# Minibinder substitutions against an Hpt domain-containing protein

The target is an Hpt domain-containing protein from Desulfovibrionaceae.

Target sequence: MLRDKTQHYYEREFQLGPEDVEELVAAAEATLDDSLTDLTAAFTEGADPARIKDAAHALKGNLMNMGLPDHAGQALRIEQTIDSEPDKARAVYEALLSELMTF

Starting binder: MKKTIKEVNNEFNDIVDKYEPRLYIAAIFFIALLYKKEREGLSNEELRELVKEIYERLEKHFGEGAKEVLDKFVEVIDEYLE

Every structure and outcome here is a computed prediction, with no binding experiment behind it.

## N13S and P21A

Together, N13S and P21A are predicted to strongly disfavor binding. The variant has no reliable pose. In the starting design, binder Asn13 lies against target Gly61 and hydrogen-bonds to target Asn62 and Asn65, which serine may be too short to do. Binder Pro21 has no lasting target contact, but replacing it could loosen its loop.

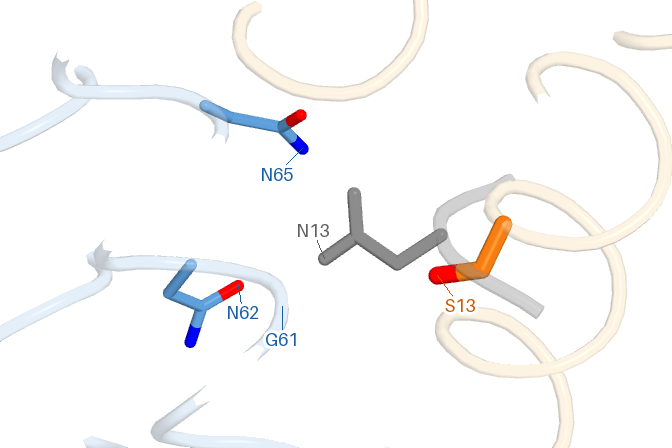
N13S near target Gly61, Asn62 and Asn65, with the old side chain gray, the new one orange and target residues blue. Throughout, dashed lines are the polar contacts of just the one model drawn; only those that persist from model to model count as bonds in the text.

## K6N, D14T and F29Y

Incorporating K6N, D14T and F29Y is expected to reduce affinity. On binder helix 1, Asn6 trades lysine's salt bridge with target Asp38 for a hydrogen bond and contact with target Asp34, while Thr14 loses the hydrogen bond to target His57. On helix 2, Tyr29 keeps target Phe14 and Leu24 but loses Leu16. Small gains elsewhere apparently do not compensate.

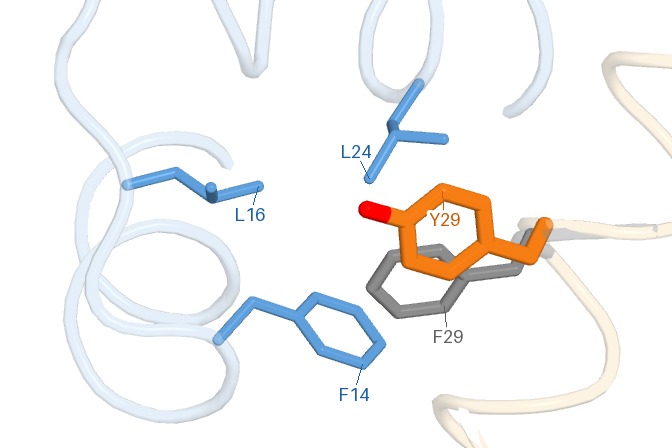
F29Y near target Phe14, Leu16 and Leu24.

## F29Y, R39Q and R57K

For F29Y with R39Q and R57K, the computed verdict is detrimental. Binder Tyr29 keeps all three of phenylalanine's partners this time, and the other substitutions remove only glancing contacts with target Glu23 and Leu16. The contacts explain little, though a hydroxyl may be unwelcome in this nonpolar patch.

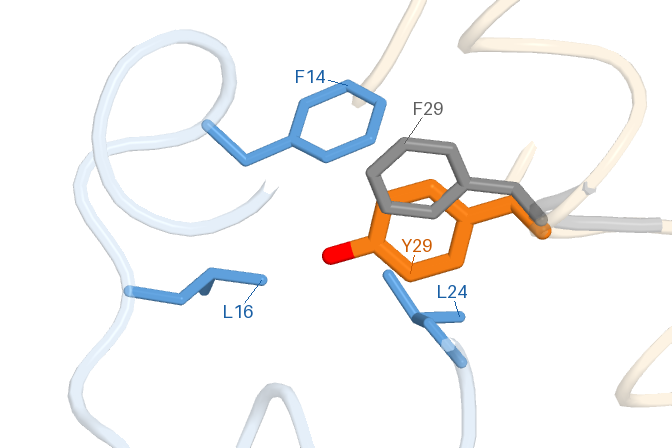
F29Y beside target Phe14, Leu16 and Leu24.

## N10Y, A27Q and F73H

The predicted outcome for N10Y, A27Q and F73H, relative to the working design (still the starting sequence), is a loss. Binder Tyr10 gains a hydrogen bond to target Asp38 and closer contact with Ala58, but binder Asn13 loses its bond to target Asn65. Binder Gln27 only grazes the target. Position 73, on helix 4, lies outside the interface, so any cost of histidine there would probably come through the binder's fold.

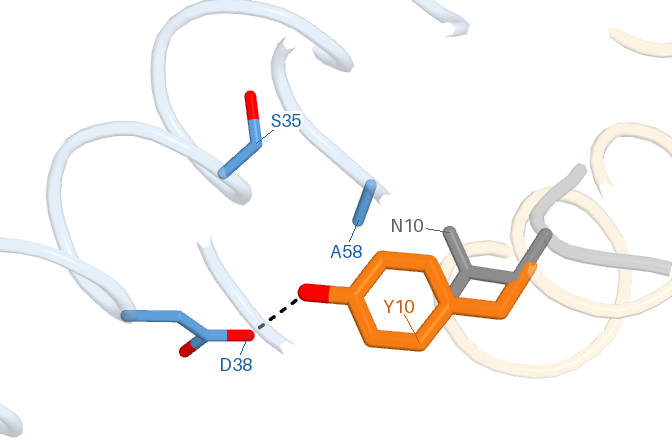
N10Y near target Ser35, Asp38 and Ala58.

## I28V, Y35E and H61L

One would expect the variant with I28V, Y35E and H61L to bind far more weakly. No dependable complex emerges. In the working design, binder Ile28 rests on target Tyr10, Leu24, Ala27 and Ala28, binder Tyr35 covers target Ala27 and Ala30, and binder His61 meets target Phe14. Shrinking one nonpolar contact while putting a charge on another plausibly undermines the docking of helix 2.

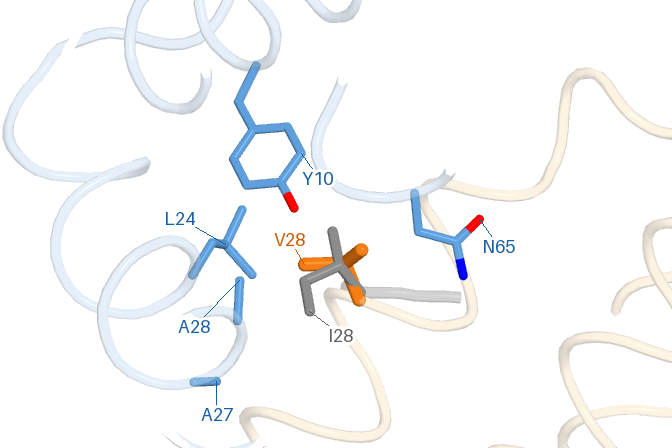
I28V near target Tyr10, Leu24, Ala27, Ala28 and Asn65.

## I25V, A27Q and L47V

I25V, A27Q and L47V have a roughly neutral influence on predicted binding, and are not kept. Binder Val25 retains isoleucine's contacts with target Tyr9, Tyr10, Glu13 and Phe14, so the extra carbon appears dispensable. Binder Gln27 settles against target Asn65, while binder Asn13 again loses its bond to that residue. Binder position 47 stays clear of the target.

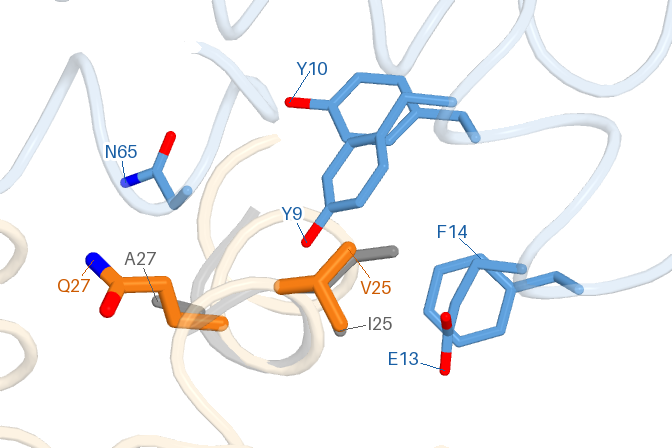
I25V and A27Q near target Tyr9, Tyr10, Glu13, Phe14 and Asn65.

## I28R, R57Q and H61F

Incorporating I28R, R57Q and H61F is predicted to reduce affinity sharply. The binder's placement becomes uncertain. The likeliest cause is the long, charged arginine in the nonpolar site that binder Ile28 fills, although the two helix 3 substitutions, near target Leu16 and Phe14, may contribute.

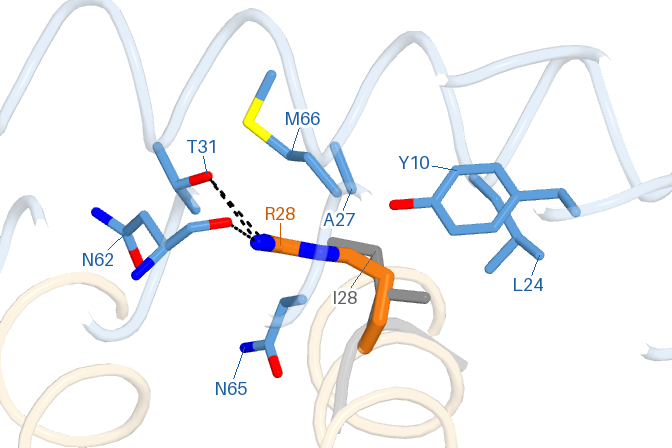
I28R near target Tyr10, Leu24, Ala27, Thr31, Asn62, Asn65 and Met66.

## N13Q and K36R

The modelled verdict on N13Q with K36R is unfavorable. Binder Gln13 still touches target Gly61 but loses the hydrogen bonds to Asn62 and Asn65. Binder Arg36 loses lysine's salt bridge with target Glu23. Both substitutions conserve the chemistry, which suggests that reach and geometry matter here.

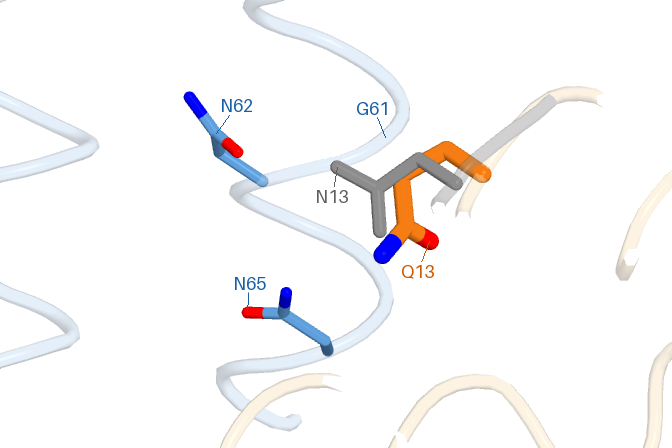
N13Q near target Gly61, Asn62 and Asn65.

## N10R, I25V and F29W

For N10R, I25V and F29W, the predicted outcome is a gain, and this variant becomes the working design. Where asparagine only brushed target Ala58, binder Arg10 forms a salt bridge with target Asp54 and lies along His57 and Ala58. Binder Trp29 offers a larger ring to the same target Phe14, Leu16 and Leu24, and binder Val25 keeps its partners. The new charge pair and broader ring are plausible causes, but neither is tested alone.

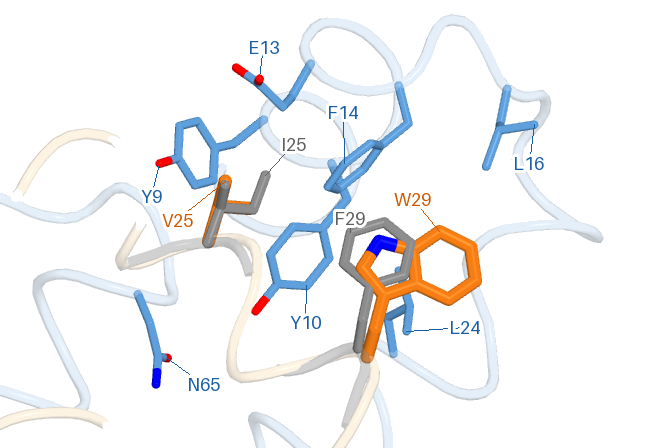
I25V and F29W near target Tyr9, Tyr10, Glu13, Phe14, Leu16, Leu24 and Asn65.

## V25L and R39F

With V25L and R39F, one would expect much weaker binding than with the new working design. Binder Leu25 keeps only target Phe14, perhaps because its different branching fits poorly. Binder Phe39 cannot make the salt bridge that Arg39 now forms with target Glu23. The binder shifts, gaining contacts around target Asp20 and Glu23, while its Asn13 loses hold of target Gly61 and Asn62.

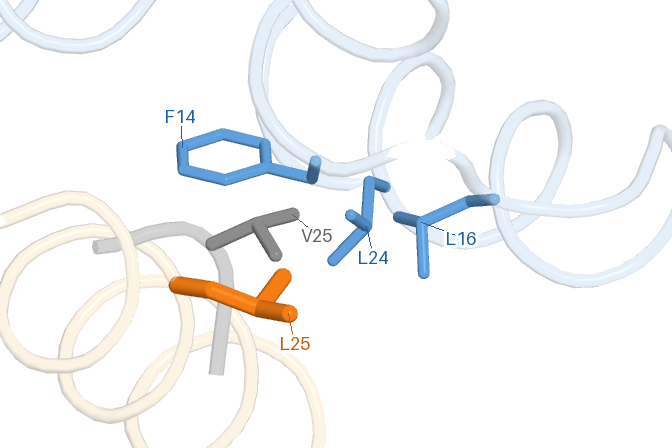
V25L near target Phe14, Leu16 and Leu24, with the old binder superimposed on the new pose.

## I31Q and A32V

I31Q and A32V have little net influence on predicted binding, and the working design stands. Both positions previously just skimmed the target. Binder Gln31 now hydrogen-bonds to target Thr31 and Asn65, and binder Val32 meets target Glu23 and Leu24. Losses seem to offset the gains, including the bond from binder Asn9 to target Asn62 and the contact of binder Leu58 with target Phe14.

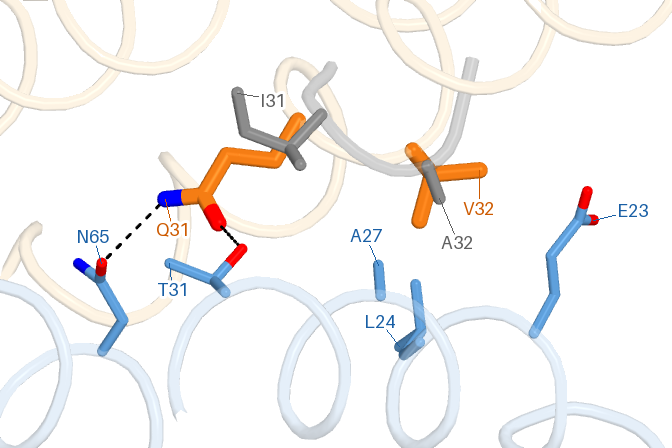
A32V and I31Q near target Glu23, Leu24, Ala27, Thr31 and Asn65.

## R10A and V25A

Incorporating R10A and V25A is expected to lower affinity. Binder Ala10 gives up the salt bridge to target Asp54 and the contacts with His57 and Ala58. Binder Ala25 keeps valine's neighbors, though it presumably fills the space less well. The result supports a role for Arg10 without isolating it.

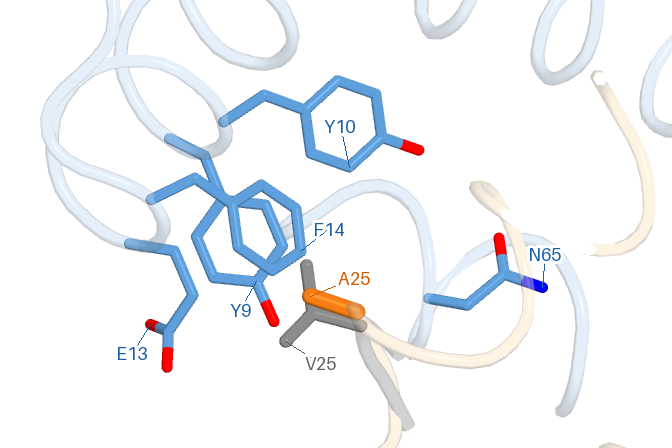
V25A near target Tyr9, Tyr10, Glu13, Phe14 and Asn65.

## M1S and H61K

The computed verdict on M1S with H61K is beneficial, and both are carried forward. Binder position 1 does not engage the target. On helix 3, Lys61 keeps histidine's hydrogen bond to the backbone of target Glu13 and lies along that residue, giving up the side-chain bond and the contact with target Phe14. Binder Lys36 regains its salt bridge to target Glu23, although binder Glu40 also comes near that acid. Added positive charge may suit this acidic surface, but the mixed contact changes do not settle the cause.

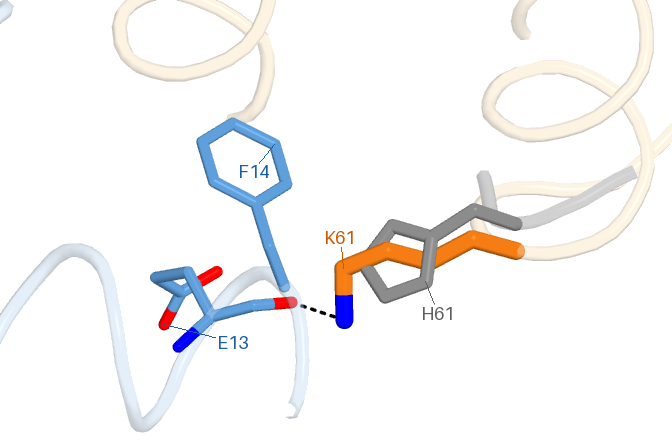
H61K near target Glu13 and Phe14.

## A27N and W29F

Against the updated working design, the predicted outcome for A27N and W29F is a loss. Binder Asn27 makes only a faint new contact with target Asn65. Binder Phe29 still meets target Phe14, Leu16 and Leu24, but its smaller ring probably covers them less fully than tryptophan.

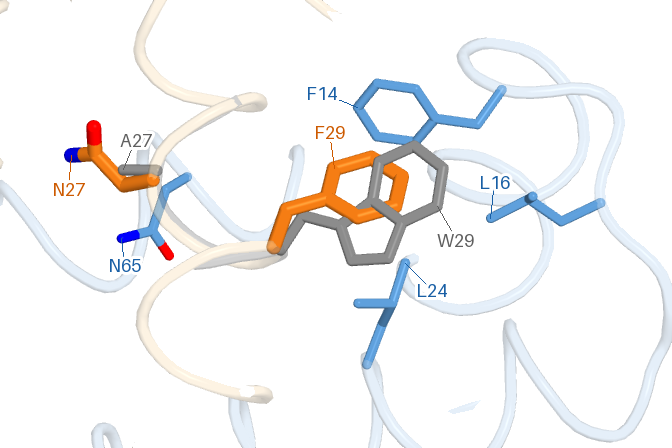
W29F and A27N near target Phe14, Leu16, Leu24 and Asn65.

## R39Y and F62N

One would expect the variant with R39Y and F62N to bind more weakly. Binder Tyr39 loses arginine's salt bridge with target Glu23 and finds no replacement. Binder Asn62 drops only a marginal contact with target Glu13, though removing the aromatic ring may also disturb the packing of helix 3.

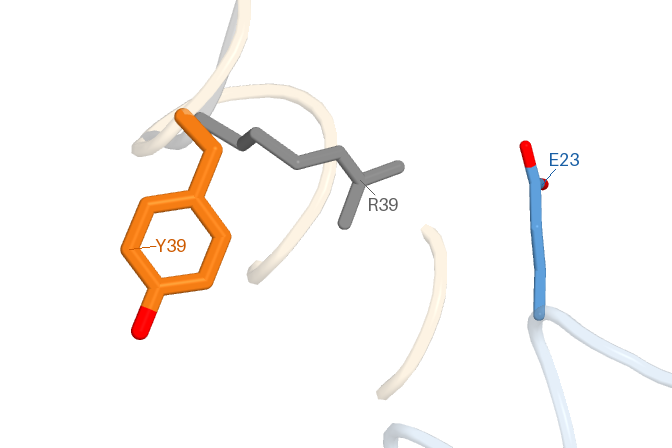
R39Y near target Glu23.

## A32L and Y35E

A32L and Y35E are predicted to disfavor binding heavily. The binder adopts a different pose, with its Leu32 against target Ala27, Ala28 and Thr31, whereas alanine sat on Leu24. Binder Glu35 abandons tyrosine's contacts with target Ala27 and Ala30. Leucine may be too bulky here, and both Y35E variants fare badly, suggesting that this patch prefers a ring to an acid.

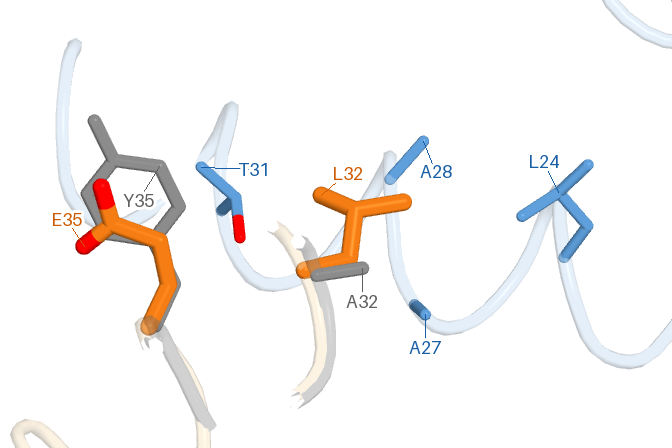
A32L and Y35E near target Leu24, Ala27, Ala28 and Thr31, with the old binder superimposed on the new pose.

## What the predictions favor

The best design carries M1S, N10R, I25V, F29W and H61K. It is predicted to bind far better than the start, with a confidently modelled interface.

Final binder: SKKTIKEVNREFNDIVDKYEPRLYVAAIWFIALLYKKEREGLSNEELRELVKEIYERLEKKFGEGAKEVLDKFVEVIDEYLE

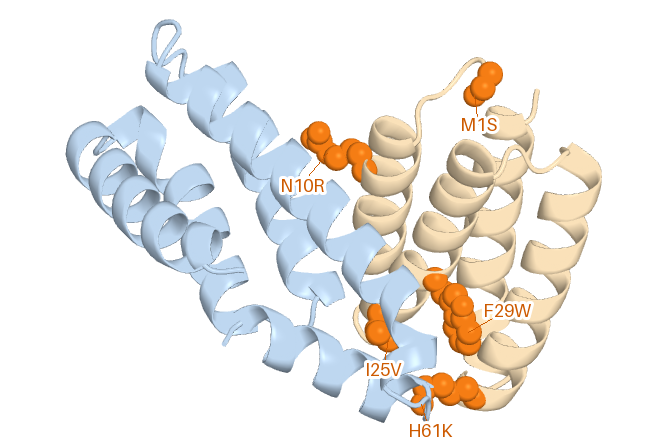
The final complex, with the target pale blue, the binder pale orange and side chains that differ from the start as orange spheres.

The predictions favor a nonpolar center on binder helix 2. Valine or isoleucine at position 25 fits among target Tyr9, Tyr10, Glu13 and Phe14. Binder Ile28 rests on target Tyr10, Ala27 and Ala28, and binder Trp29 covers target Phe14, Leu16 and Leu24. Binder position 32 accepts alanine or valine, while Tyr35 lies over target Ala27 and Ala30. Binder Tyr24, never varied, meets target Gly61, Met64 and Asn65.

Around this center, the models favor matched polar groups. Binder Asn13 bonds to target Asn62 and Asn65, supported by binder Asn9 at Asn62. Binder Asp14 and Asp17 pair with target His57 and Lys60. Positive binder residues face the target's acids: Lys6 at Asp38, Arg10 at Asp54, Lys36 and Arg39 at Glu23, and Lys61 at Glu13.

Since substitutions are only tested in groups, the cautions are inferences. The predictions argue against changing the length of binder Asn13, placing a charge at 28 or an acid at 35, using leucine at 25 or 32 or tyrosine at 29, and giving up the salt bridges to the target's acidic residues.